# A minibinder against a surface-adhesin protein E-like domain

The starting design was a 72-residue minibinder that laid a β-sheet against a surface-adhesin protein E-like domain-containing protein from a Betaproteobacteria bacterium. All structures and binding changes described here were predicted by computation, not observed.

Target: MTAGRFQTGVRCWSRLWLFVIGFGFHSAVLAEWSYFSNLDGDTVLIDRSTLVQNKNRNSTIWMLTNYGSPTAQDVLSVAKWVEFDCDRSRYRYRAVYGYEGQMQTGAKLINMTKYTDWDIVKYGTVLKNVQLIACLRGPLLR

Starting binder: MKKFKHGGLTIWAKRDGNEVELFVFPDDKKRKSSIVFVYLDDDGEVSSFSSSNDVYSEDEVKEIIEKFKELQ

Predicted complex (target, then binder):
Amino acid sequence: MTAGRFQTGVRCWSRLWLFVIGFGFHSAVLAEWSYFSNLDGDTVLIDRSTLVQNKNRNSTIWMLTNYGSPTAQDVLSVAKWVEFDCDRSRYRYRAVYGYEGQMQTGAKLINMTKYTDWDIVKYGTVLKNVQLIACLRGPLLR
Amino acid sequence: MKKFKHGGLTIWAKRDGNEVELFVFPDDKKRKSSIVFVYLDDDGEVSSFSSSNDVYSEDEVKEIIEKFKELQ
Repeated sequence: MTAGRFQTGVRCWSRLWLFVIGFGFHSAVLAEWSYFSNLDGDTVLIDRSTLVQNKNRNSTIWMLTNYGSPTAQDVLSVAKWVEFDCDRSRYRYRAVYGYEGQMQTGAKLINMTKYTDWDIVKYGTVLKNVQLIACLRGPLLR
Repeated sequence: MKKFKHGGLTIWAKRDGNEVELFVFPDDKKRKSSIVFVYLDDDGEVSSFSSSNDVYSEDEVKEIIEKFKELQ
């Protein structure tokens, strides 16, 4: 149980069980950003729990970049819903959201939900490394 | 990420491969800020772009990219 004030339940089970599954509110743990790389002072994370690997060999995953230096309007993080065409080594963004604070905090200042064009994933890029994870099939992703 | 001004716009740009991400902030605060994804061909010329919020002409995007290249 997290920082929660809700603790202690040593007296409670006498009423029901439960609770138990007291994390019944699951909503708070739906996004699970994990560190992936650092590029020029910017931190890139991915949310592996959002990986979807479709039968047509396209994969989607959410990426997040936390910028080390603020932009002129203080966009400090950008989340991107990237789709990979794993067979042709291409990508596009299905959505892009820019936030005032790091880690998607603060106001959403950029909201792009129109898909971008497909483009080739270049070697030597952070996106190429994400593609390797998103396009890997097998138990390591599960 | 590189910051520069062009044509009444303040621009922050980051390149990853052949994609250039532009965060565009018009100096006229009544205009909306935008993100523009610019895709470059193998010669480094603009092949296409997609933008949020505001509309940018191909010529404007090409001028912005030429300014960005001068800073590389």

The binder's F23, I35 and F37 covered a largely hydrophobic patch formed by target Y67, V78, Y93, V96, I110 and M112. Beside them, binder E19 hydrogen-bonded to target Y91 and Y93, while binder K14 and E21 formed salt bridges with target D42 and K80, respectively. This design was the first lead, and each trial mutated the current lead.

## The face of the sheet

Trial 1 combined M1->R, E21->W and N53->G, which the model said likely diminished binding. Binder M1 had rested on target Y67, E21 had paired with target K80, and N53 had no lasting contact. The variant could not be placed reliably. Losing the salt bridge may have mattered, but no mutation was tested alone.

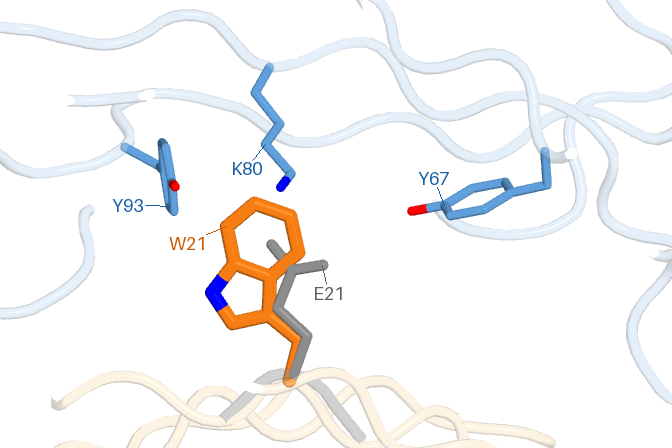
E21->W is overlaid on the lead's pose near target Y67, K80 and Y93, with the old side chain gray, the new one orange and target residues blue. Each close-up shows one of several predicted models, with close polar atoms joined by dashes; the description keeps to bonds found in a majority of the models.

Carrying M1->A, I35->L and V36->I in trial 2, the binder was predicted to attach more firmly. Position 1 left target Y67 and only grazed target D40. In strand 4, L35 kept target I110 but gave up V96 and M112, while position 36 still made no lasting contact. The pose shifted, letting binder D16 hydrogen-bond to the backbone of target V126 and binder F23 reach target V75. The gain may have come from this reseating, though no single mutation could be credited. All three entered the current lead.

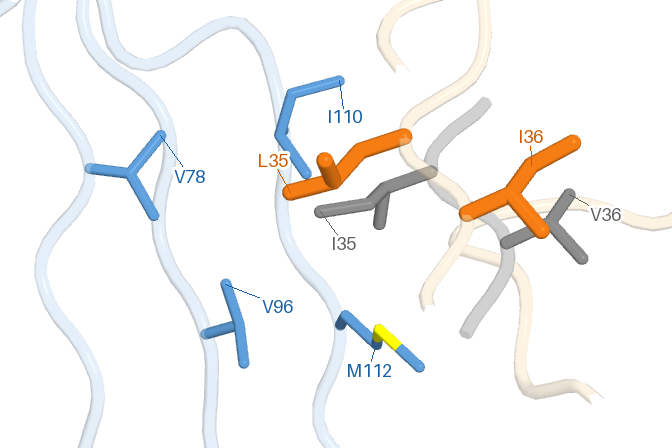
I35->L and V36->I are shown with target V78, V96, I110 and M112.

In trial 3, the complex bearing F23->Y was likely far looser than with the current lead. F23, in strand 3, had nestled against target Y67, V75 and V78, and the variant found no dependable pose. The added hydroxyl probably suited this greasy site poorly, since burying a polar group without a partner is costly.

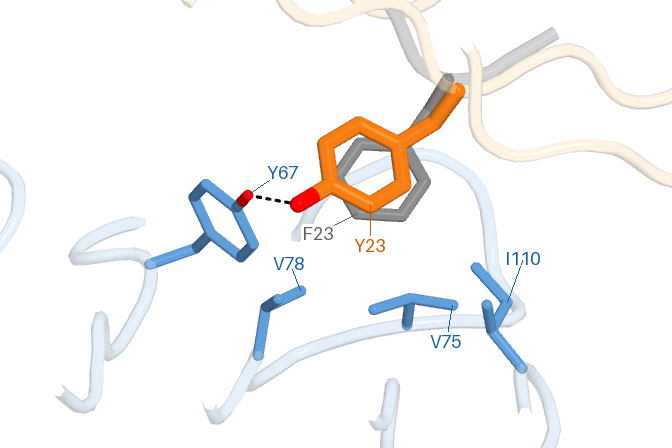
F23->Y is shown with target Y67, V75, V78 and I110.

## The polar side of strands 2 and 3

From what the model said, D16->K in trial 4 likely diminished binding greatly. Binder D16 had touched target L39 and T125 and hydrogen-bonded to the backbone of target V126. With lysine, no convincing pose emerged. A short carboxylate can accept a bond from a backbone amide, which a long, positive side chain cannot.

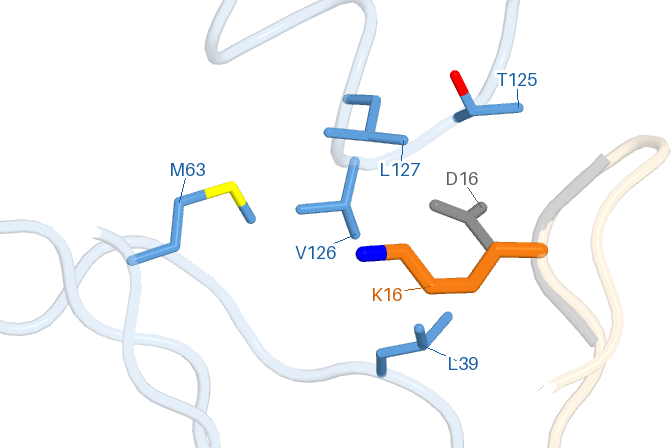
D16->K is overlaid on the lead's pose near target L39, T125, V126 and L127.

With N18->M, E19->V and F25->Y in trial 5, the binder was expected to attach much less firmly. Binder N18 had leaned on target K122, E19 had bonded to target Y91 and Y93, and F25 had touched target Q73. The variant's placement was uncertain. Valine cannot replace those hydrogen bonds, though the other mutations may have shared the blame.

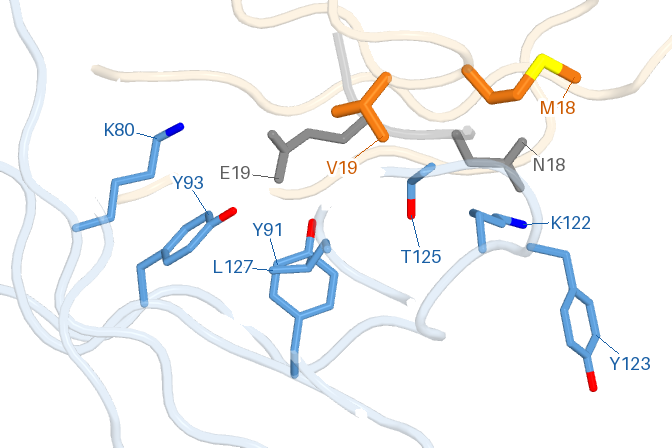
E19->V and N18->M are shown with target K80, Y91, Y93 and K122.

Trial 6 brought A1->K, E19->M and S48->P, and the complex was likely much looser than with the current lead. Binder A1 and S48 had only brushed target D40 and D117, respectively. No reliable pose was found. E19 had again lost its carboxylate, but proline could also have disrupted strand 5.

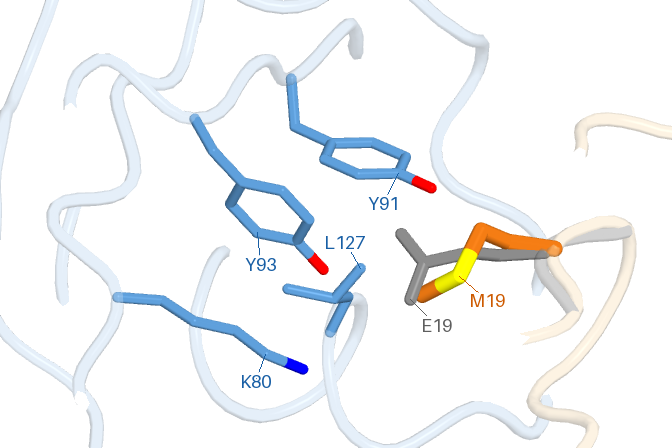
E19->M is overlaid on the lead's pose near target K80, Y91 and Y93.

The model indicated that E21->Y, F25->Q and S48->R, in trial 7, likely weakened binding sharply. In the current lead, binder E21 hydrogen-bonded to target Y67 and paired with target K80, while F25 and S48 lay by target Q73 and D117. The variant had no well-defined pose. As in trial 1, a bulky aromatic had replaced an acid facing a lysine, a plausible but unisolated cause.

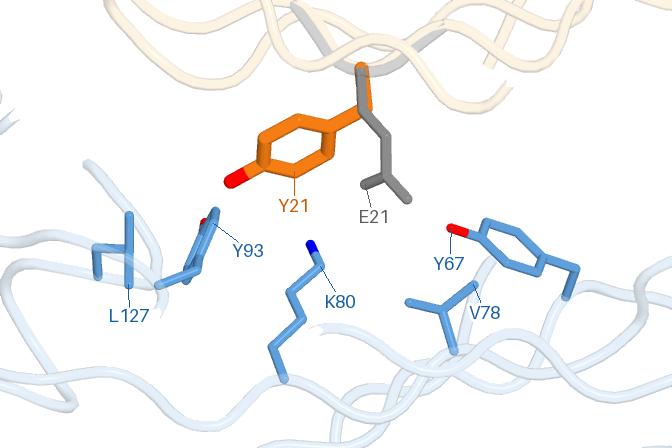
E21->Y is overlaid on the lead's pose near target Y67, V78 and K80.

Carrying K14->L in trial 8, the binder was predicted to hold less firmly. Binder K14 had formed a salt bridge with target D42 and a hydrogen bond to the backbone of target L39. Leucine made neither and settled against target Y67. The pose shifted, and binder W12, D16 and N18 lost their packing with target T71, T125 and K122, respectively. The lysine had apparently helped hold this edge in register.

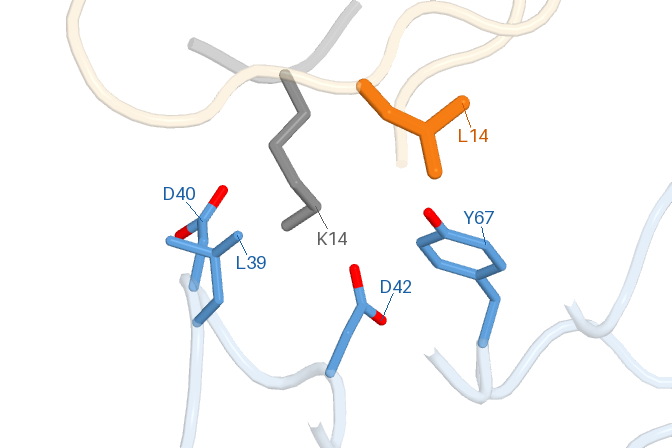
K14->L is shown with target L39, D40, D42 and Y67.

With E19->S, E21->I and F23->S in trial 9, the complex was likely far looser than with the current lead. These mutations stripped strand 3 of the acids that met target Y67, K80, Y91 and Y93, and of the ring that covered target V75 and V78. The model could not place the variant with assurance, and the separate costs remained unknown.

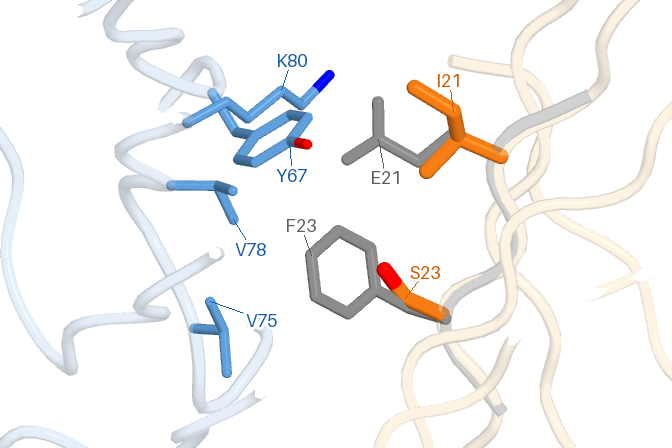
F23->S and E21->I are overlaid on the lead's pose near target Y67, V75, V78 and K80.

## Strands 4 and 5

According to the model, F37->V in trial 10 likely diminished binding. The binder's ring, in strand 4, had spanned target K80, Y93, V96 and M112. Valine kept no lasting contact, and the binder adopted a different pose. Hydrophobic character alone seemed insufficient without the ring's reach.

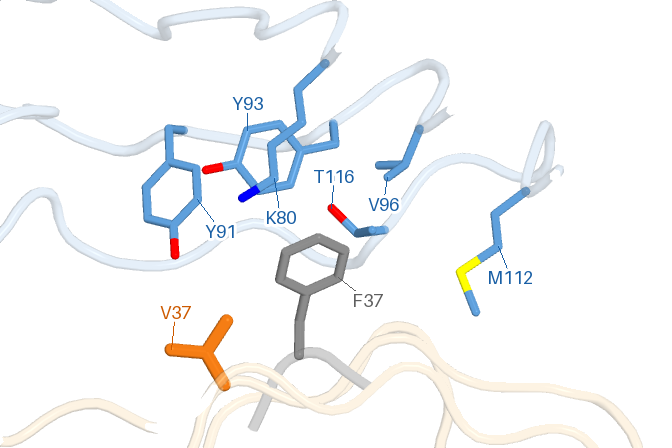
F37->V is shown with target K80, Y93, V96 and M112.

Bearing Y39->K in trial 11, the binder was expected to attach far less firmly. Binder Y39 had lain against target D119, and although lysine might have paired with that acid, no trustworthy pose resulted. The site appeared to favor a broad ring over a complementary charge.

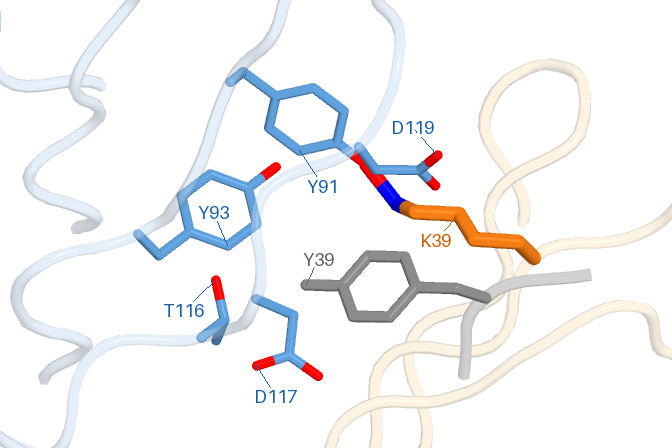
Y39->K is shown with target Y91, Y93, T116 and D119.

Trial 12 joined K3->P, S50->D and S52->D, giving a complex likely much looser than with the current lead. Binder K3 had skimmed target Q73, while S50 and S52 had sat against target T116 and M112. The pose became indeterminate. Burying new charges, or putting proline in strand 1, could each have been responsible.

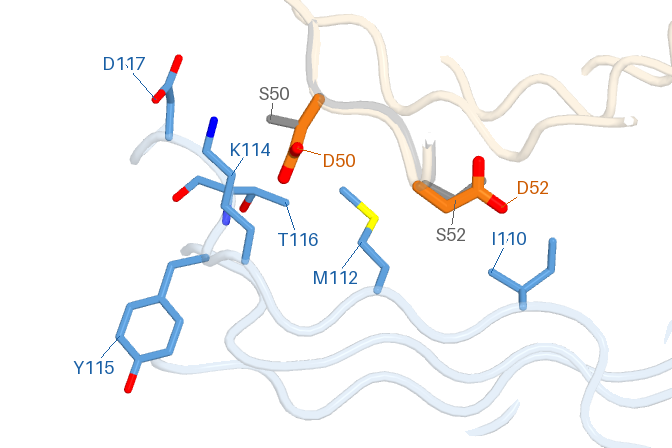
S50->D and S52->D are overlaid on the lead's pose near target M112, T116 and D117.

From what the model said, L35->V in trial 13 likely reduced binding severely. Binder L35 had pressed against target I110, and the variant could not be seated reliably. Isoleucine and leucine had both supported a pose, so valine was probably too short.

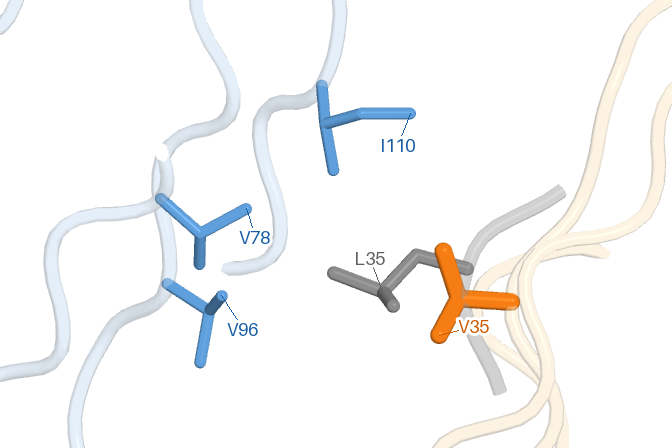
L35->V is overlaid on the lead's pose near target V78, V96 and I110.

Carrying S50->A in trial 14, the binder was predicted to attach much more firmly. Alanine, in strand 5, lay against target T116 just as serine had, while binder F25 moved from target Q73 to A72. These contacts hardly explained so large a gain, though removing a poorly satisfied hydroxyl may have helped. The mutation joined the current lead.

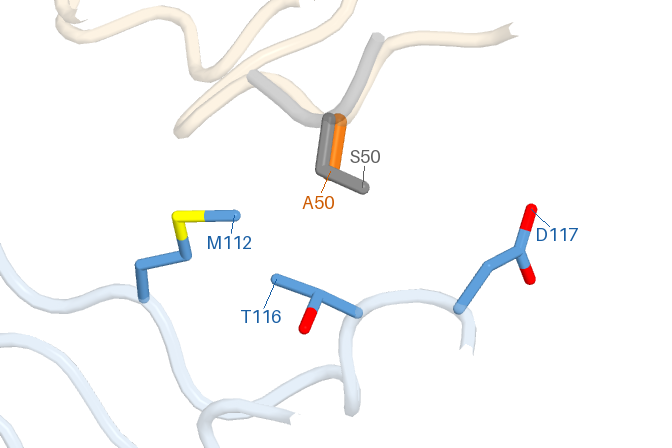
S50->A is shown with target M112, T116 and D117.

In trial 15, the complex bearing S51->T was likely far looser than with the current lead. Binder S51 had just grazed target M112, and threonine made no lasting contact. Binder F37 lost target K80 and F25 returned from target A72 to Q73, while binder W12 gained target Q73 and K14 gained target Y67. These small exchanges did not clearly account for the loss.

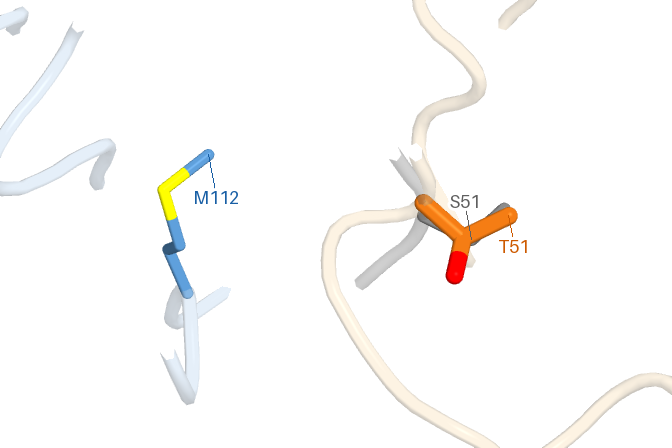
S51->T is shown with target M112.

The model suggested that Y39->W, in trial 16, likely enhanced binding. In the current lead, binder Y39 touched target Y91 and D119. Tryptophan hydrogen-bonded to target Y91 and spread across Y93, T116 and D119. Binder N18 also gained a hydrogen bond to target D119, and binder E19 a salt bridge with target K80. The larger ring probably filled the site better while supplying a hydrogen-bond donor, and it was kept.

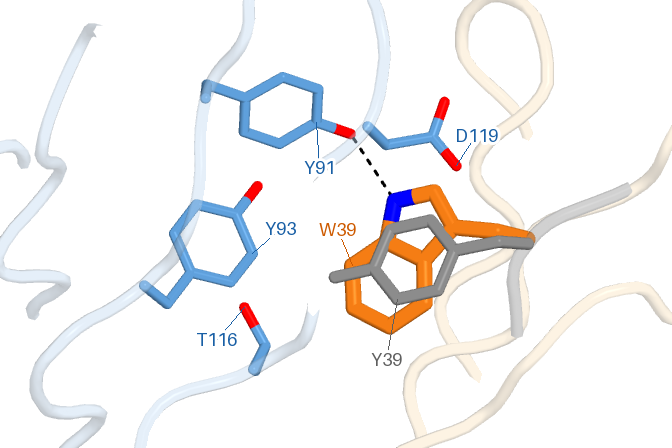
Y39->W is shown with target Y91, Y93, T116 and D119.

## The whole interface

The best design carried M1->A, I35->L, V36->I, Y39->W and S50->A. It had a confidently modelled interface and was predicted to bind far better than the start.

Final binder: AKKFKHGGLTIWAKRDGNEVELFVFPDDKKRKSSLIFVWLDDDGEVSSFASSNDVYSEDEVKEIIEKFKELQ

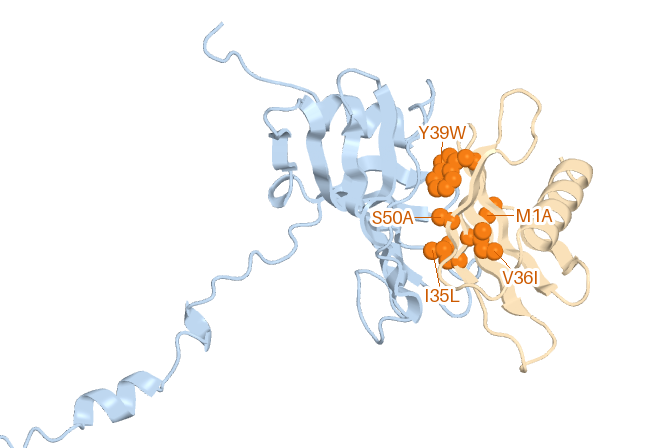
The final complex shows the target in pale blue and the binder in pale orange, with side chains that differ from the start as orange spheres.

The predictions favored a hydrophobic center on the binder: phenylalanine at 23 against target Y67 and V75, a leucine-sized residue at 35 against target V78 and I110, and a large ring at 37 over target Y93, V96 and M112. Beside these, they favored tryptophan at 39 by target Y91 and D119, alanine at 50 against target T116, and serine over threonine at 51.

Around that center, they favored specific polar partners: binder K14 for target D42, and binder D16 for the backbone of target V126. Binder E19 and E21, facing target Y67, K80, Y91 and Y93, also seemed worth keeping, although they were only replaced alongside other mutations. The predictions argued against valine at 35 or 37, a hydroxyl on the ring at 23, leucine at 14, and lysine at 16 or 39.